Biochemist: What is the target?

Structural biologist: An XkdN-like protein from the Terrabacteria group, possibly just one domain of it. The site is mostly helical, with exposed phenylalanines and aliphatic side chains bordered by charged ones.

Biochemist: The target sequence is: MNLQEFLNANPVDNLTDEVAISPRFKDVDGNPLKFTIKAMTPAEFEDVRKRATRILKNKQVEFDSRKFNLSIAINNTVNPDFKDAESIKKLGVNTPEEYVQRVLLAGELTTLVQKINELSGFDVAMNELVEEVKN

The starting design, a 91-residue minibinder, is: SRAEKNIKKVEEAAAVFKASEGEQQEKTAKKLLNLMFMGLFVFLLEHAENNETLQKRTEDLAAKVEKALEELDADTIKELEEEFVSIFKSV

Here is the predicted structure of the unmutated complex.
């Protein structure tokens, strides 16, 4: 397979991975049930950051880390679909955020977000910023 | 840990910022602030999960970084770098 064939088969908007988040997630046969996640673009990361940031009337700024983490997980998990209306209704809640908080332990949410960051090339982006500053 | 590596990256970038002037300093300021935000996010995930006080402190600093991206004031940025280092040392 040459580079052109690779790029055609692997566009960035299709960059996904299957990840094990917790031993709690098993099928009836005891096999791991994995999450399918996708990478964030820089624009998507900036958007989530801004939506978790609130500017108050006195020009103080608040950052909601829970909303930030929930948004990353909800927007970048392909399977399960945290936005699935039937699933949300089945648990008697009203929002994807409420659904996630009913089905994931705090540590599981943290792990999921960490896996999404890894797939998104977060460490490479940070290294590039340092090098750009030095040059 | 990843957080430990990120504090060194912020310190390196901050040293360049402090040594720069004029247009170069403004350009460096934006990159430093973005690096701080990304570093705070990694720190939050690794260290603040079960620590409400640390979570709030990290959130407050992240908010100050977001505000500073609009203002790019050199004295404010130096204060933020000191706070960034202080949060890491508190763990």
């Amino acid at each position: 397979m040459n580079l052109q064939e690779f790029l055609n088969a692997n566009p960035v908007d299709n960059l996904t991975d299957e990840v094990a988040i917790s031993p709690r997630f098993k099928d009836v046969d005891g096999n791991p049930l994995k999450f399918t996640i996708k990478a964030m673009t820089p624009a998507e990361f900036e958007d989530v950051r801004k939506r978790a940031t609130r500017i108050l009337k006195n020009k103080q700024v608040e950052f909601d880390s829970r909303k930030f983490n929930l948004s990353i997980a909800i927007n970048n998990t392909v399977n399960p679909d945290f936005k699935d209306a039937e699933s949300i209704k089945k648990l008697g809640v009203n929002t994807p955020e409420e659904y996630v908080q009913r089905v994931l332990l705090a540590g599981e949410l943290t792990t999921l977000v960490q896996k999404i960051n890894e797939l998104s090339g977060f460490d490479v982006a940070m290294n590039e910023l340092v090098e750009e500053v030095k040059n | 840990s990843r957080a430990e590596k990120n504090i060194k990256k912020v310190e390196e970038a901050a040293a360049v910022f402090k040594a720069s002037e004029g247009e170069q300093q403004e350009k460096t300021a934006k990159k430093l602030l973005n690096l701080m935000f990304m570093g705070l996010f990694v720190f939050l995930l690794e260290h603040a999960e079960n620590n409400e006080t640390l979570q709030k402190r990290t959130e407050d600093l992240a908010a100050k970084v977001e505000k500073a991206l609009e203002e790019l004031d050199a004295d404010t940025i130096k204060e933020l770098e000191e706070e960034f280092v202080s949060i890491f040392k508190s763990v």

Structural biologist: All structures here, and all verdicts on whether binding rises, falls or holds, are computed rather than measured.

Biochemist: Take R2N, F41S and E66D. The binder's Arg2 and Glu66 form salt bridges with target Asp123 and Arg49, while its Phe41 nestles among target Phe45, Phe68, Ile72 and Phe122.

Structural biologist: Predicted binding is far weaker. Asp66 keeps the bridge, but Asn2 has no steady partner and the binder shifts. Ser41 probably underfills the hydrophobic patch, though the mutations share the blame.

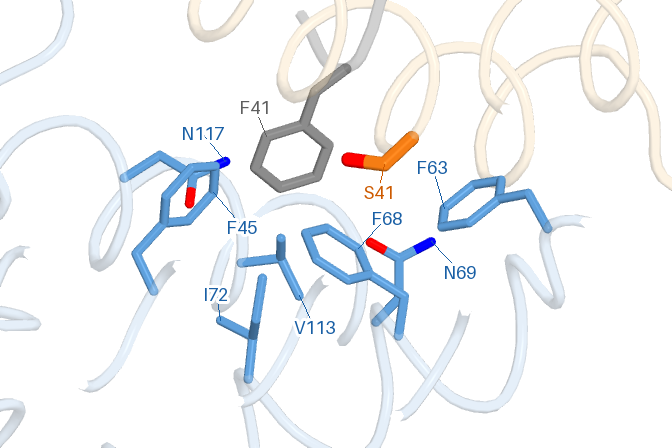
F41S near target Phe45, Phe63 and Phe68, with the old side chain gray, the new one orange and target residues blue. Each close-up shows one of several predicted models, with close polar atoms joined by dashes; some don't hold up in repeat predictions, and the text doesn't count them.

Biochemist: What about A63H, E66V and L69G? In helix 3, Ala63 touches target Val61 and Glu62, Glu66 meets target Arg49 and Thr53, and Leu69 grazes that arginine.

Structural biologist: They are predicted to destabilize the complex severely. No reliable binding arrangement emerges, so there are no contacts to explain it.

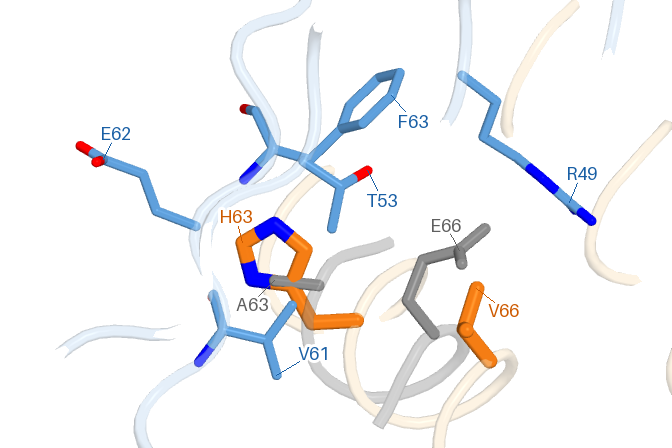
A63H and E66V with target Arg49, Thr53 and Val61.

Biochemist: And K67I, where the binder's lysine rests on target Val61?

Structural biologist: Predicted affinity is higher, making this mutant the incumbent, our best so far. Ile67 still touches Val61 and may suit its nonpolar surface, although binder Glu49 loses a hydrogen bond to the target's Gly107 backbone.

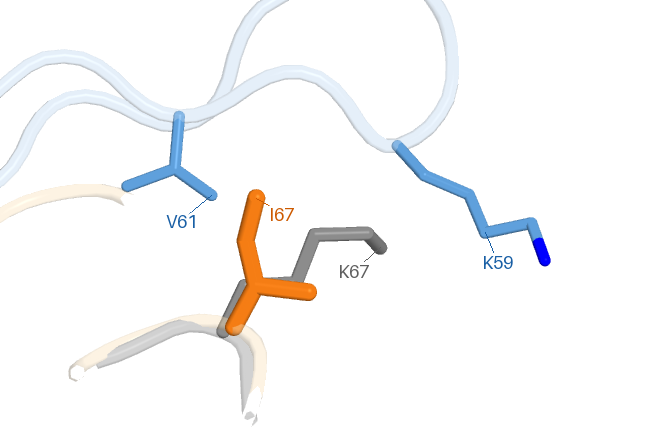
K67I beside target Lys59 and Val61.

Biochemist: How do T28S and L44Y fare? These helix 2 residues contact target Val133 and Ser65, respectively.

Structural biologist: The pair is expected to hurt badly. Tyr44 still meets Ser65, while Ser28 hardly reaches Val133. Threonine's missing methyl or tyrosine's bulk could be responsible.

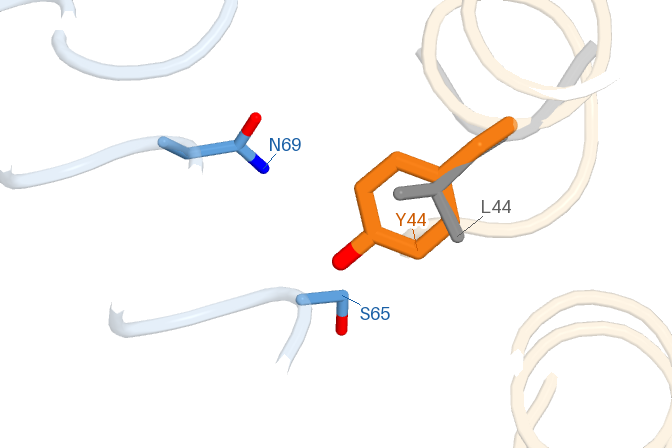
L44Y beside target Ser65 and Asn69.

Biochemist: Consider E49M with I67K. Loop residue Glu49 brushes target Ala106 and Thr110, and Ile67 lies against target Val61.

Structural biologist: This is expected to enhance affinity and becomes the incumbent. With Lys67 restored and still on Val61, only Met49 differs from the start, so it earns the credit. It merely skims target Asn69 and Thr110, leaving the reason unclear.

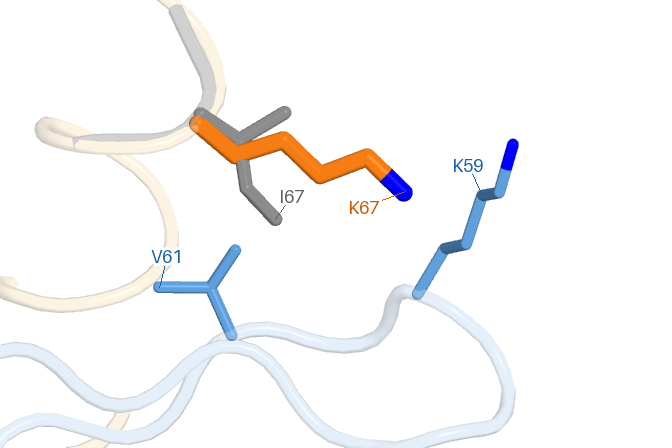
I67K beside target Lys59 and Val61.

Biochemist: What does L44K do? The binder's leucine sits against target Ser65.

Structural biologist: Predicted affinity is much lower, and the binder finds no dependable placement. This position may tolerate a buried charge poorly.

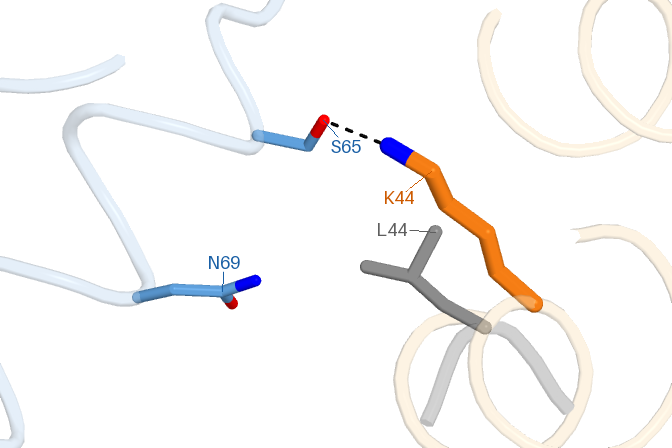
L44K with target Ser65 and Asn69.

Biochemist: And A63G, removing the binder methyl that touches target Val61 and Glu62?

Structural biologist: Predicted binding is about the same, so the incumbent stays. Gly63 makes only faint contact, while binder Lys67 gains a hydrogen bond to the target's Lys59 backbone. The methyl seems dispensable.

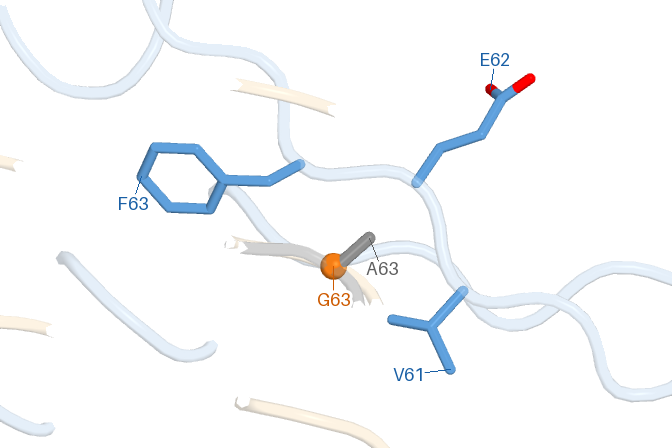
A63G near target Val61, Glu62 and Phe63.

Biochemist: Now K31P, F41L and Q55Y. Lys31 lies along target Leu129 and Val133 and pairs with target Glu132. Phe41 occupies the hydrophobic patch, and Gln55 hydrogen-bonds to target Ser65.

Structural biologist: The combination is predicted to stabilize the complex, and it becomes the incumbent. Pro31 touches Glu132 without a salt bridge. Leu41 settles against target Phe45, Phe63 and Phe68, and Tyr55 keeps the Ser65 bond while adding one to the target's Arg66 backbone. Either that bond or leucine's fit could contribute, but none of the mutations is isolated.

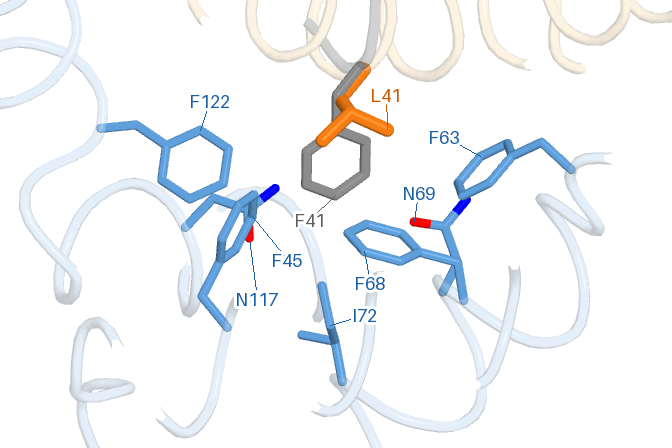
F41L among target Phe45, Phe63, Phe68 and Phe122.

Biochemist: What of R2H? The binder's Arg2 now forms salt bridges with target Glu118 and Asp123.

Structural biologist: Expected affinity is essentially unchanged, and Arg2 stays. His2 scarcely reaches either carboxylate, so these bridges seem to add little, perhaps because water competes for them.

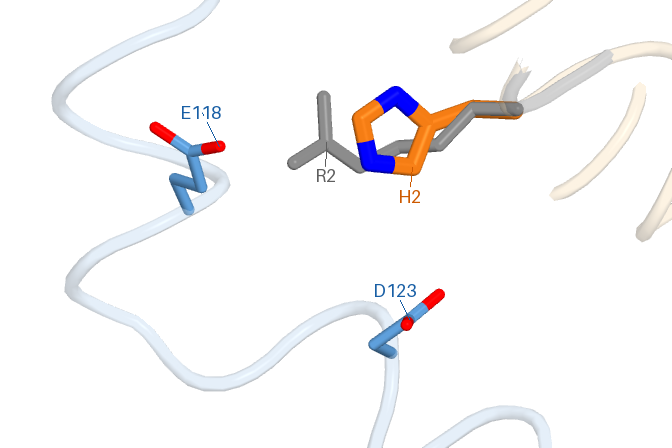
R2H beside target Glu118 and Asp123.

Biochemist: And L41A, at the leucine touching target Phe45, Phe63 and Phe68?

Structural biologist: It is expected to reduce affinity sharply. Ala41 retains only a glancing contact with Phe68. As a lone mutation, it suggests that this aromatic patch needs a substantial nonpolar side chain.

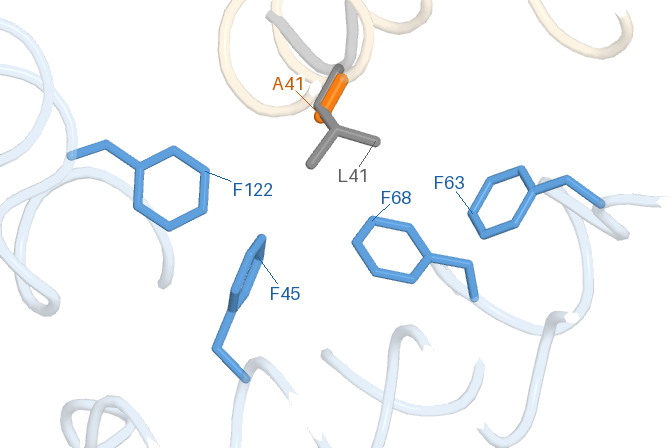
L41A among target Phe45, Phe63 and Phe68.

Biochemist: How about T28E? The binder's threonine leans on target Val133.

Structural biologist: Predicted binding is much weaker. Glu28 has no lasting contact, the binder moves, and helix 1 loses its hold on target Met126, Asn127 and Val130. A carboxylate is probably a poor neighbour for valine, especially with target Glu132 nearby.

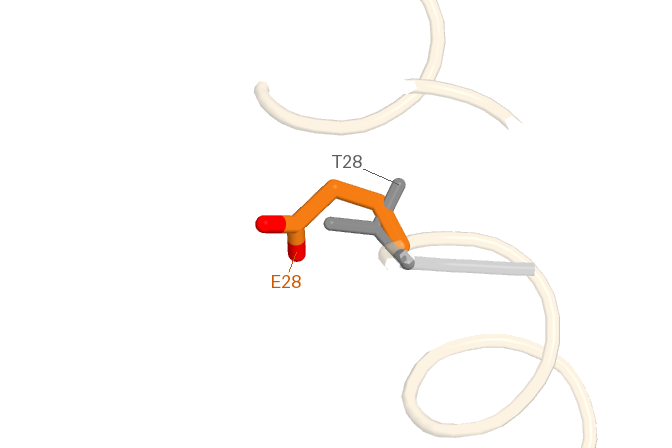
T28E, with the old binder laid onto the new pose and no target residue close enough to draw.

Biochemist: Take G39V with L41Y. Gly39 just brushes target Met126, and Leu41 sits among the target's phenylalanines.

Structural biologist: They are expected to hurt. Val39 remains marginal. Tyr41 reaches target Ile72 and Phe122 and hydrogen-bonds to target Asn69, but leaves Phe45 and Phe63. That trade may be unfavorable, though the valine could also be at fault.

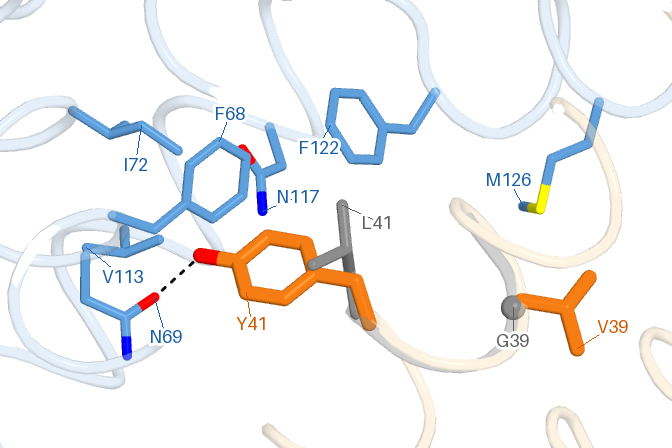
L41Y and G39V with target Phe68, Asn69, Phe122 and Met126.

Biochemist: What about L32A, L45E and E66L? Leu32 grazes target Val133, Leu45 covers target Thr110, Val113 and Gln114, and Glu66 pairs with target Arg49.

Structural biologist: Predicted affinity falls steeply. Ala32 still grazes Val133. Glu45 hydrogen-bonds to target Asn117 but gives up Val113 and Gln114, and Leu66 touches Arg49 without a salt bridge. Losing nonpolar cover or charge pairing could each be costly.

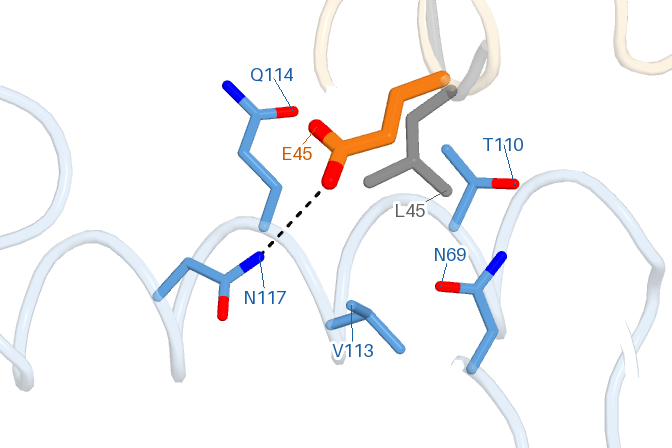
L45E near target Thr110, Val113, Gln114 and Asn117.

Biochemist: And R2Q with T28K? Arg2 pairs with target Glu118 and Asp123, and Thr28 touches target Val133.

Structural biologist: They are predicted to destabilize the complex greatly. Gln2 hydrogen-bonds to Asp123, while Lys28 touches Val133 and bonds to its backbone, so the contacts offer little explanation. Since histidine is tolerated at position 2, I suspect the lysine.

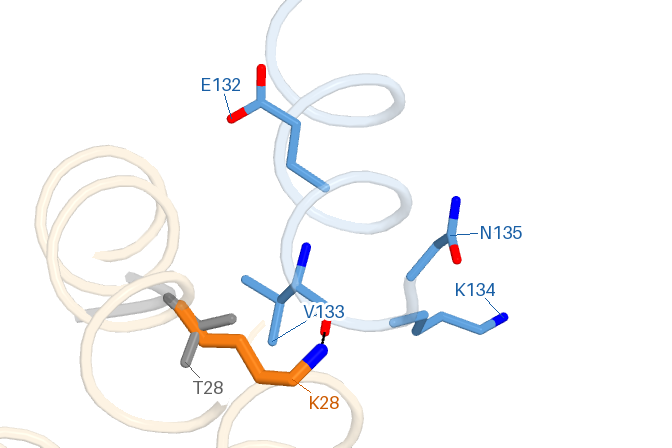
T28K beside target Glu132, Val133 and Lys134.

Biochemist: Consider N34D, V42T and L44M. Asn34 hydrogen-bonds to target Arg49 and touches target Leu129. Val42 lightly contacts target Phe122, as Leu44 does target Ser65 and Asn69.

Structural biologist: Predicted binding is weaker, even though Asp34 forms a salt bridge with Arg49. Thr42 stays marginal and Met44 presses on Ser65. Added polarity beside Leu129 or Phe122 may outweigh the bridge, but the cause is unresolved.

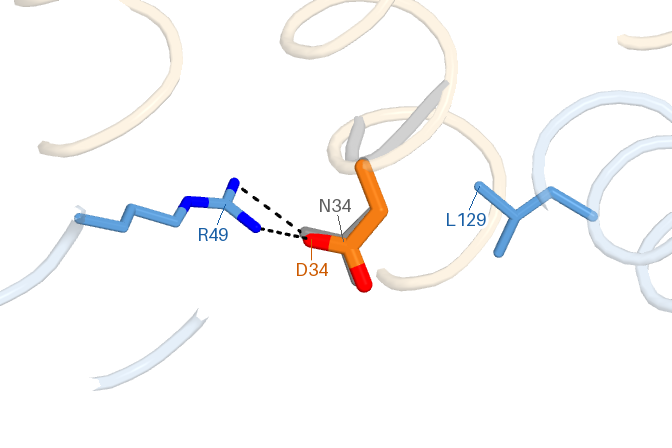
N34D beside target Arg49 and Leu129.

Biochemist: What does V16S do? This helix 1 valine touches target Val133 and Lys134.

Structural biologist: Predicted affinity holds about level, and the incumbent remains. Ser16 keeps only Lys134, suggesting that its Val133 contact matters little.

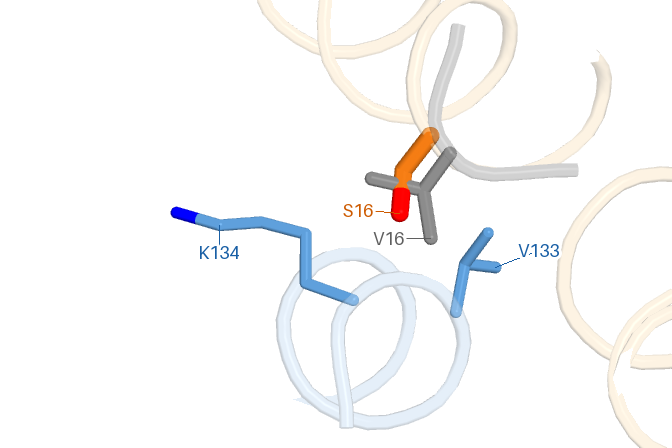
V16S beside target Val133 and Lys134.

Biochemist: Which design is best overall?

Structural biologist: The one carrying K31P, F41L, E49M and Q55Y. Its interface is confidently modelled, and predicted binding is far stronger than at the start.

Its sequence is: SRAEKNIKKVEEAAAVFKASEGEQQEKTAKPLLNLMFMGLLVFLLEHAMNNETLYKRTEDLAAKVEKALEELDADTIKELEEEFVSIFKSV

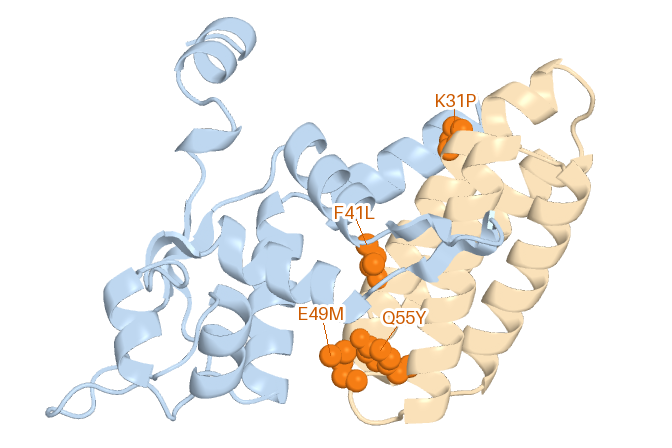
The whole final complex, with the target pale blue, the binder pale orange and side chains that differ from the start as orange spheres.

Biochemist: So what does this target want?

Structural biologist: The predictions favor a nonpolar face on binder helix 2. Leu41 meets target Phe45, Phe63 and Phe68, and Leu45 covers target Val113. Binder Leu35, Phe37 and Met38 extend that face, though they are never varied. Compact threonine at 28 suits target Val133, and leucine is preferred at 44.

Around that core, they favor binder Met49, with Asn34 and Glu66 facing target Arg49 and Tyr55 bonding to target Ser65 and Arg66, although evidence for these polar residues comes only from combined mutations. Binder positions 2, 16 and 63 allow some latitude. The predictions argue against a tiny side chain at binder position 41, charge at 28 or 44 and probably 45, and giving up nonpolar packing for an extra polar contact.